A phenylalanine sits between an arginine and an asparagine in a loop of the target, 7,8-dihydroneopterin aldolase from a Gemmatimonadota bacterium. This loop and the helices around it form the site for an antibody Fv. Every structure here is modelled, and whether a substitution raises, lowers or preserves binding is computed rather than measured.

Target sequence: MSELARITLSDMGVMGFHGHLAAEKELGQRFELDVELYVDVDAAGESDNLDDAVNYEKVYKLVESIVADNRFNLLEALATEIADTVYEEFDVEGLTLRIRKPHVPYCPNLGHVEIEVERGRTAE

Starting antibody: VH: EVQLVQSGPELKKPGASVKVSCKASGYTFTDYGINWVRQAPGQGLEWMGWILPFADLLTYADDFKGRFVFSLDTSVSTAYLQISSLKAEDTAVYYCERKSVESNWGQGTLVTVSS VL: DIQVTQSPSSLSASVGDRVTITCITSTDVRSNVNWYQQKPGKVPKLLISGANYLEPGVPSRFSGSGSGTDFTLTISSLQPEDVATYYCLQNKRLRGTFGQGTKVEIK

This is the structural model for those sequences.
Amino acid sequence: MSELARITLSDMGVMGFHGHLAAEKELGQRFELDVELYVDVDAAGESDNLDDAVNYEKVYKLVESIVADNRFNLLEALATEIADTVYEEFDVEGLTLRIRKPHVPYCPNLGHVEIEVERGRTAE
Amino acid sequence: EVQLVQSGPELKKPGASVKVSCKASGYTFTDYGINWVRQAPGQGLEWMGWILPFADLLTYADDFKGRFVFSLDTSVSTAYLQISSLKAEDTAVYYCERKSVESNWGQGTLVTVSS
Amino acid sequence: DIQVTQSPSSLSASVGDRVTITCITSTDVRSNVNWYQQKPGKVPKLLISGANYLEPGVPSRFSGSGSGTDFTLTISSLQPEDVATYYCLQNKRLRGTFGQGTKVEIK
């Protein structure tokens, strides 16, 4: 079994229009995301070839697009859509996605709500 | 103001090719994908696929794999739909739409394929 | 590709009537459904996104509901300017499918 490396896209801020309340869907808010990509270290590390590496810039652009282009009521639905889409479109062994919603209605002392989802192989 | 301006109508013979353009303005072109939608005369809307900047990220609906090719020129903020080996059943209005929570459609391009 | 069955294909109703249009998808699409209005000779216009969010500027007589596989567009009180063809679109996972459309007329 080959060793995995982890590429982490940290603290991605994206304006999105998700939530159950009408104001959330209209005004939007800045969601914060982390994307961990688990890749086979031997393939990219040995070749030093950009074509053999997972292009995290494209992952970033795709995730940004999904968050910006859709409306979901539930944070879980948004997370599932992102994780499934990234896992299908990129050749990774696995991924972990975290999304933080910074403004929770009627919970003024809560810093954020975070959902975490995993796909594929994320640990050894 | 977001605008998508498409190229003008085309009259083609069967077997020819056509390239429809969709020039975007009023936003950062590379931040949003472009949907392509077909509407044959008197018929409903058909989703053809979409393309995101960085040409490696695109999807075609099953019925549009083959003769239909999406491309971009980011230097002029323009998306393209190329149709090769035109057939009479390709006669339709072709729309581009910015893939976004806000709805922005091009005006449509009528492609007519006739002997 | 996910199949979308829209019904009815056409309807005729009086001003003030409640109109209901349905879309059924072949698989669970959560809330990934948009509704569009296309008036004769015009480009389509987005009315509802995410199954239930009414776009700015759309009259409040329009509403959307549903999740999973069953979705509904409702016009609570049909007006003459609502004569159009209506389409649902599912757009789960980078793939879209339009319903066949529903032509709405005033009798």

Antibody residues are marked HC (heavy chain) or LC (light chain) and numbered sequentially along each chain; unmarked residues belong to the target. Each variant is made from the best design so far, called the parent sequence, and compared with it.

## Variant 1: HC Y32E, LC N52V

HC Tyr32 in CDR-H1 grazes Asp69, and LC Asn52 in CDR-L2 grazes Lys25 and Asn73. Consider replacing them with glutamate and valine, which is predicted to worsen binding.

HC Glu32 puts a negative charge beside Asp69, a likely source of repulsion, while LC Val52 keeps only a faint contact with Asn73. The parent sequence stays.

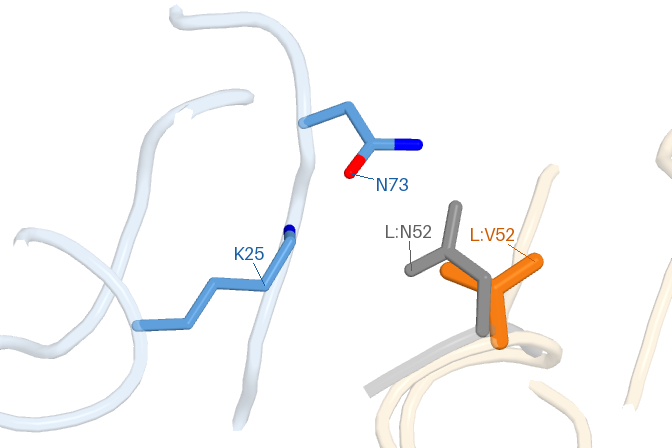
LC N52V near Lys25 and Asn73, with the old side chain gray, the new one orange and target residues blue. The close-ups each come from a single predicted structure, whose polar contacts are dashed; only those that persist from model to model count as bonds in the text.

## Variant 2: HC V101I, LC N91H

HC Val101 in CDR-H3 rests against Phe17, Asp69, Asn70 and Arg71, while LC Asn91 in CDR-L3 hardly reaches Asn70 and Glu81. Substituting both is predicted to improve binding.

HC Ile101 meets the same four residues with one more carbon, and LC His91 hydrogen-bonds to Asn70. Elsewhere, HC Trp50 settles against Leu62, and HC Lys99 gains a hydrogen bond to Ser65 and a salt bridge with Asp69. Fuller packing and new polar contacts may both contribute. Both substitutions are carried forward.

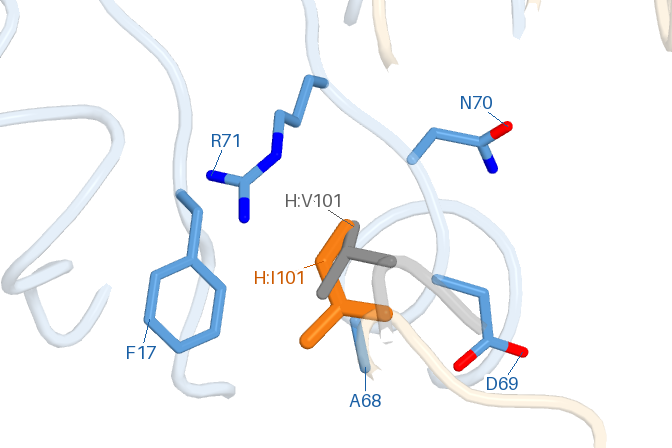
HC V101I among Phe17, Asp69, Asn70 and Arg71.

## Variant 3: HC T59M, LC R30Y

HC Thr59 in CDR-H2 has no lasting target contact. LC Arg30 in CDR-L1 lies against Ala77 and Thr80 and forms salt bridges with Glu81 and Asp84. There is reason to expect that these substitutions make binding stronger.

LC Tyr30 covers Phe72, Ala77 and Glu81, neighbouring LC Ser31 gains a hydrogen bond to Asn73, and HC Met59 just reaches Glu89. Aromatic packing may be worth more here than the lost salt bridges, which compete with water. Both substitutions join the parent sequence.

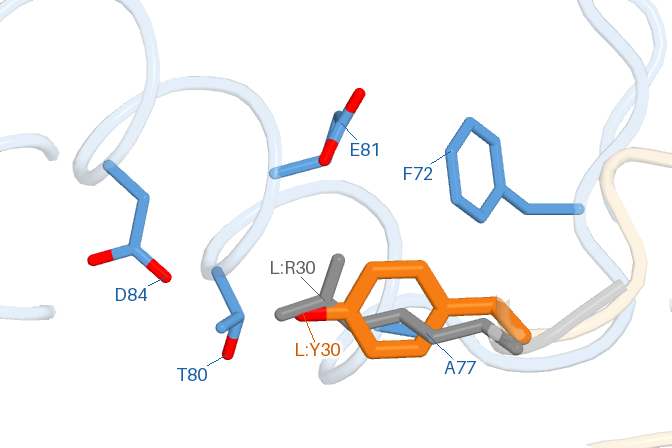
LC R30Y with Phe72, Ala77, Thr80, Glu81 and Asp84.

## Variant 4: HC I101L, LC N32L, LC N52D

In the parent sequence, HC Ile101 contacts Phe17, Asn70 and Arg71, LC Asn32 in CDR-L1 leans on Phe72, and LC Asn52 hydrogen-bonds to Lys25. After these substitutions, the antibody is expected to bind more tightly.

HC Leu101 adds Asp69 to those contacts, LC Leu32 spans Asn70, Phe72 and Glu81, and LC Asp52 forms a salt bridge with Lys25. A hydrocarbon beside a phenyl ring and a carboxylate beside a lysine are both plausible gains, though their shares cannot be separated. All three are kept.

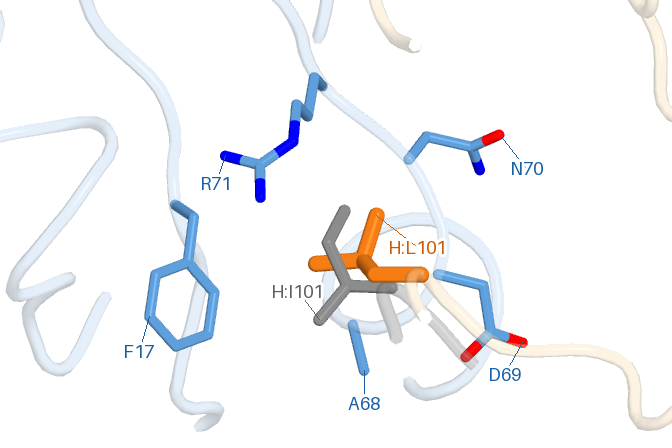
HC I101L among Phe17, Asp69, Asn70 and Arg71.

## Variant 5: LC S31E, LC R93E, LC R95Y

LC Ser31 hydrogen-bonds to Asn73. In CDR-L3, LC Arg93 forms salt bridges with Glu81, Asp84 and Glu88, and LC Arg95 with Glu88 and Glu89. With all three replaced, predicted affinity decreases relative to the parent sequence.

LC Glu31 bonds to the backbone of Asn73, but LC Glu93 faces three like charges and LC Tyr95 makes no stable contact. Reversing charge against this acidic helix is the likeliest cost. Nothing is carried forward.

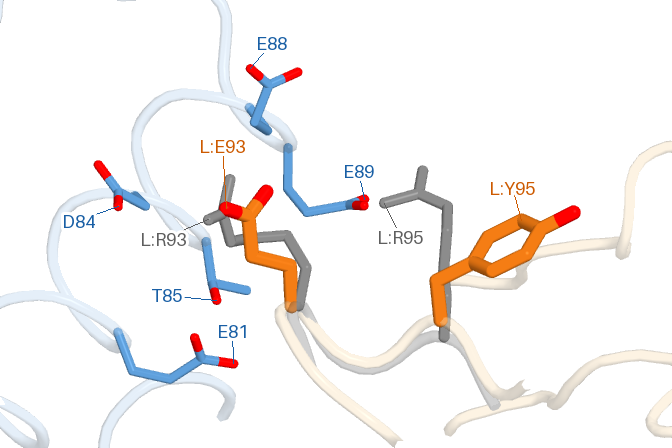
LC R93E and LC R95Y beside Glu81, Asp84, Glu88 and Glu89.

## Variant 6: HC F54M, LC L94Q

HC Phe54 in CDR-H2 lies across Glu57, Lys58 and Lys61, and LC Leu94 in CDR-L3 touches Leu62, Ile66 and Thr85. If the antibody takes both substitutions, the complex is expected to form about as readily.

HC Met54 loses hold of the target, although nearby HC Leu52 and HC Ala55 pick up contacts. LC Gln94 keeps Ile66 and hydrogen-bonds to Asn70 and Glu81. Gains and losses may roughly cancel, and the parent sequence stays.

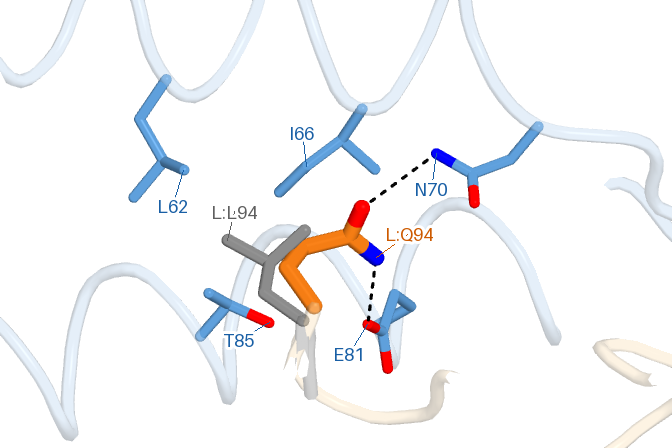
LC L94Q with Leu62, Ile66, Asn70, Glu81 and Thr85.

## Variant 7: HC L101F, LC R93V, LC R95K

HC Leu101 sits against Phe17 and Asp69 through Arg71, while the two LC arginines pair with the acidic helix. Consider this triple substitution, which is predicted to worsen binding greatly.

HC Phe101 keeps the same neighbours. LC Val93 retains only a backbone hydrogen bond to Glu81, and LC Lys95, though still positive, finds no steady partner. The missing salt bridges probably explain much of the loss. The variant is dropped.

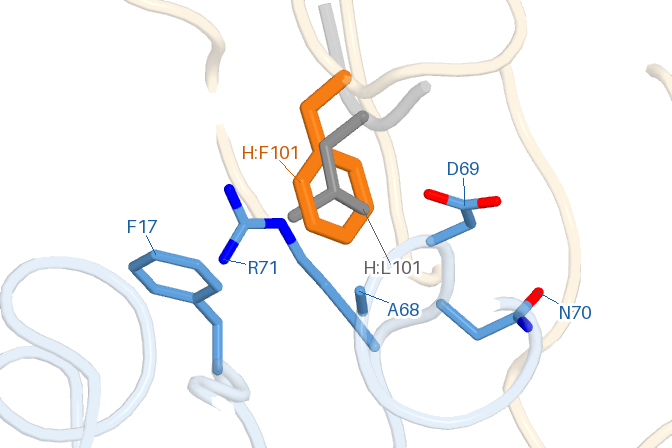
HC L101F among Phe17, Asp69, Asn70 and Arg71.

## Variant 8: HC S100R, LC S49Y, LC D52N

HC Ser100 in CDR-H3 brushes Asp69, framework residue LC Ser49 hydrogen-bonds to Arg71, and LC Asp52 pairs with Lys25. Changing all three is predicted to impair binding.

HC Arg100 forms a salt bridge with Asp69, but HC Lys99 loses both Asp69 and Ser65, so the new bridge may merely replace an old one. LC Tyr49 touches Arg71 without the hydrogen bond, and LC Asn52 lets go of Lys25. None is kept.

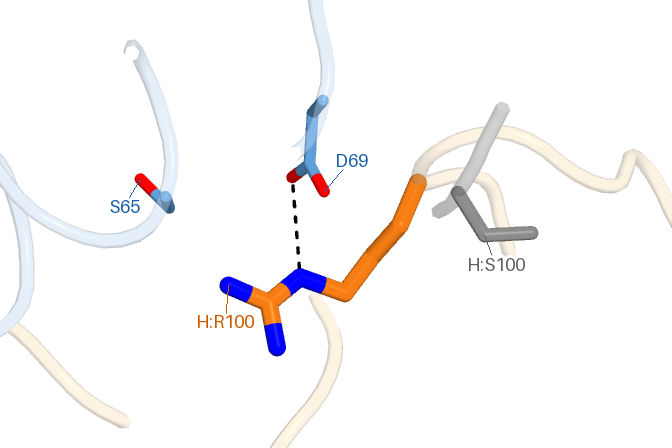
HC S100R near Ser65 and Asp69.

## Variant 9: HC S100K, LC G50Q

HC Ser100 only skims Asp69, as LC Gly50 in CDR-L2 does Arg71. There is reason to expect that these two larger residues make binding weaker.

HC Lys100 rests on Asp69, and LC Gln50 contacts Arg71 and hydrogen-bonds to Asn70. However, HC Lys99 again loses its partners and LC Tyr30 slips off Glu81, suggesting that the added bulk disturbs more useful contacts. The parent sequence stays.

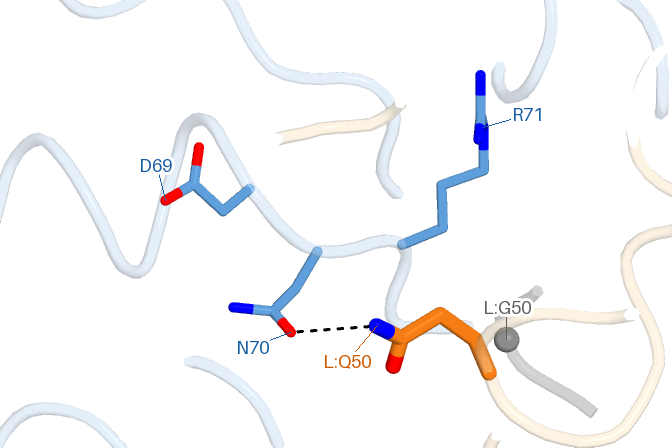
LC G50Q beside Asp69, Asn70 and Arg71.

## Variant 10: HC F54L, HC L101V, LC Y53R

HC Phe54 covers Glu57, Lys58 and Lys61, and HC Leu101 reaches Phe17. LC Tyr53 in CDR-L2 lies against Lys25, Glu26 and Arg71, hydrogen-bonding to Glu26. After these substitutions, the antibody is predicted to bind more loosely.

HC Leu54 keeps only Lys61, and HC Val101 misses Phe17, although valine touches it in the starting antibody. LC Arg53 pairs with Glu26 but sits near positive Arg71. Reduced packing and repulsion may both count, as may the renewed loss of the HC Lys99 contacts. The variant is set aside.

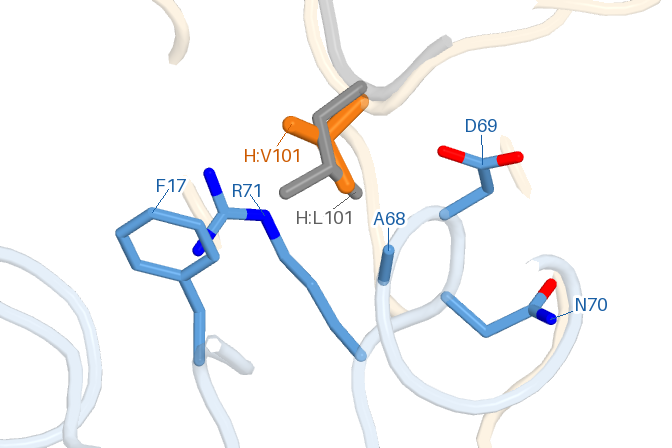
HC L101V with Phe17, Asp69, Asn70 and Arg71.

## Variant 11: HC S100N, HC L101W, LC R93K

HC Ser100 grazes Asp69, HC Leu101 meets Phe17 and Asp69 through Arg71, and LC Arg93 bridges Glu81, Asp84 and Glu88. For this variant, computed affinity falls below that of the parent sequence.

HC Asn100 makes no stable contact, HC Trp101 gains no new neighbours, and HC Lys99 disengages. LC Lys93 keeps only the Glu88 salt bridge, perhaps because an amine spans several carboxylates less easily than arginine's broad guanidinium group. Nothing is retained.

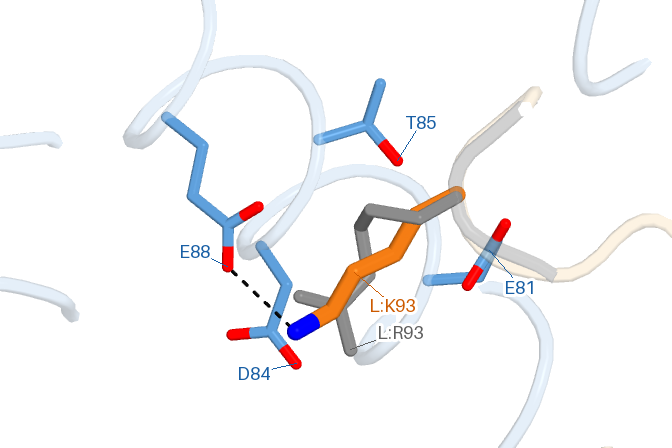
LC R93K beside Glu81, Asp84, Thr85 and Glu88.

## Variant 12: LC Y30R, LC L32N, LC D52N

LC Tyr30 and LC Leu32 both touch Phe72 and Glu81, and LC Asp52 pairs with Lys25. If all three revert to their starting residues, the complex is expected to form less readily.

LC Arg30 regains its salt bridges and LC Asn32 hydrogen-bonds to Glu81, with both still touching Phe72. LC Asn52 holds Lys25 by only a hydrogen bond, and LC Ser31 loses Asn73. This fits a preference for less polar partners around Phe72, without isolating it. The parent sequence stays.

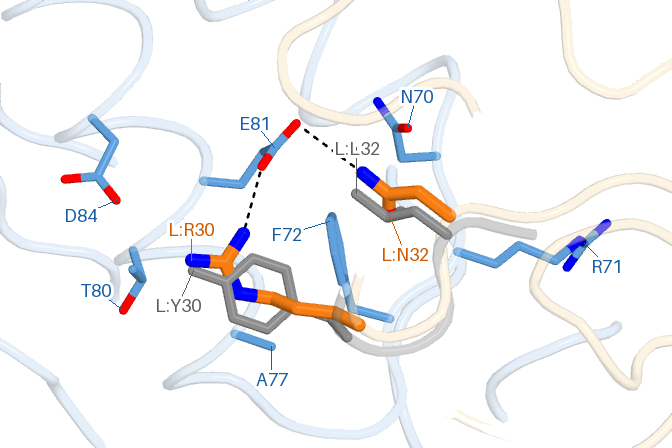
LC Y30R and LC L32N around Phe72, Ala77, Glu81 and Asp84.

## Variant 13: HC L52N, HC A55Q, LC K92N

These residues make only glancing contacts: in CDR-H2, HC Leu52 with Lys61 and Ser65 and HC Ala55 with Lys58; in CDR-L3, LC Lys92 with Glu81. Replacing them is predicted to impair binding.

LC Asn92 hydrogen-bonds to Glu81, while neither new HC residue engages the target. These local changes explain little. The cost may be indirect, since HC Trp50 and HC Lys99 lose their contacts. The variant is dropped.

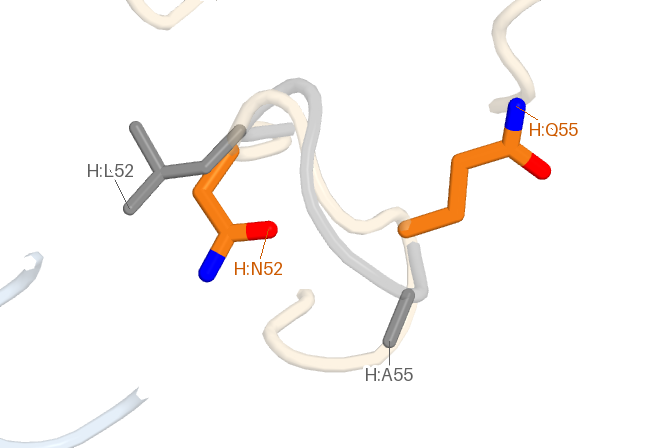
HC A55Q and HC L52N, with the old antibody laid onto the new pose and no target residue close enough to draw.

## Variant 14: LC Y30H, LC L32F, LC G50N

LC Tyr30 contacts Phe72, Ala77 and Glu81, LC Leu32 contacts Asn70, Phe72 and Glu81, and LC Gly50 skims Arg71. There is reason to expect that these substitutions make binding much weaker.

LC His30 comes away from the target, LC Phe32 misses Asn70, and LC Ser31 loses its hydrogen bond. LC Asn50 bonds to Asn73 and the Arg71 backbone, apparently too little to offset the disrupted packing. None is carried forward.

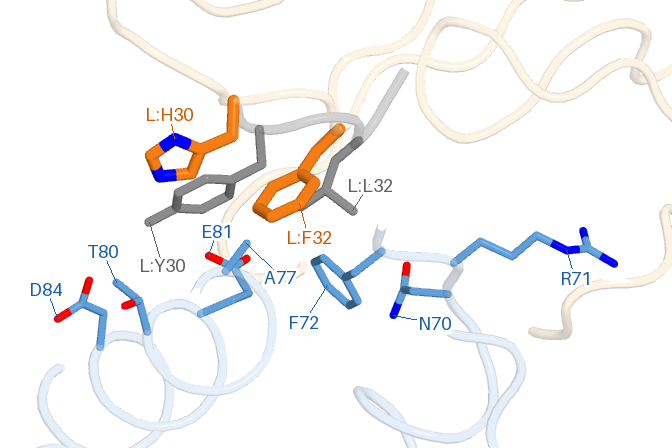
LC L32F and LC Y30H around Asn70, Phe72, Ala77 and Glu81.

## Variant 15: LC L32Y, LC Y53E

LC Leu32 nestles among Asn70, Phe72 and Glu81, and LC Tyr53 among Lys25, Glu26 and Arg71. After both substitutions, the antibody is predicted to bind far more loosely.

LC Tyr32 misses Asn70, LC Tyr30 loses Phe72 and Glu81, and LC Glu53 has no contact with Glu26. As in the previous variant, a ring at LC position 32 may crowd its neighbour at LC position 30. The parent sequence stays.

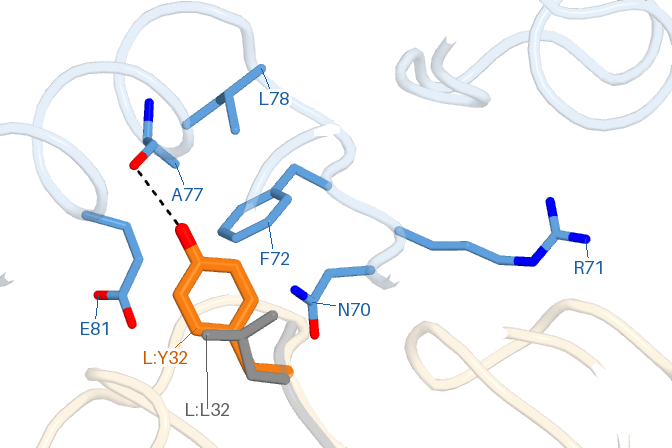
LC L32Y with Asn70, Phe72, Ala77, Leu78 and Glu81.

## What this target wants

The best design is variant 4, which carries HC T59M and V101L together with LC R30Y, N32L, N52D and N91H. It is predicted to bind far better than the starting antibody, and its interface is modelled with confidence.

Final antibody: VH: EVQLVQSGPELKKPGASVKVSCKASGYTFTDYGINWVRQAPGQGLEWMGWILPFADLLMYADDFKGRFVFSLDTSVSTAYLQISSLKAEDTAVYYCERKSLESNWGQGTLVTVSS VL: DIQVTQSPSSLSASVGDRVTITCITSTDVYSLVNWYQQKPGKVPKLLISGADYLEPGVPSRFSGSGSGTDFTLTISSLQPEDVATYYCLQHKRLRGTFGQGTKVEIK

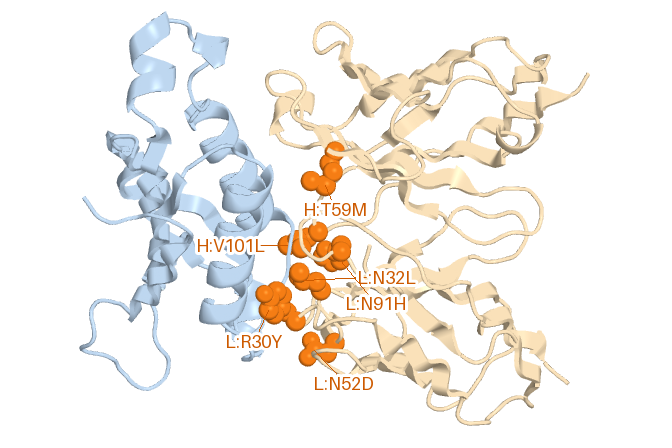
The final complex, with the target pale blue, the antibody pale orange and side chains that differ from the start as orange spheres.

Every variant changes several residues, so preferences at single positions remain inferences. Around Phe72, the predictions favor tyrosine at LC 30 and leucine at LC 32, with LC His91 and LC Ser31 hydrogen-bonding to Asn70 and Asn73. Beside Phe17, they favor a medium-sized aliphatic residue, leucine or isoleucine, at HC 101.

They also favor complementary charges: LC Arg93 and LC Arg95 against the acidic helix from Glu81 to Glu89, HC Lys99 against Asp69, and LC Asp52 against Lys25. Neutral LC Tyr53 appears to suit the mixed charges around it, while HC 54 and LC 94 tolerate at least one joint change.

The predictions disfavor acids facing Asp69 or the acidic helix, losing the CDR-L3 arginines, and aromatic rings at LC 32 or HC 101. They likewise favor keeping HC 100 and LC 50 small, since larger residues there come with the loss of established contacts nearby.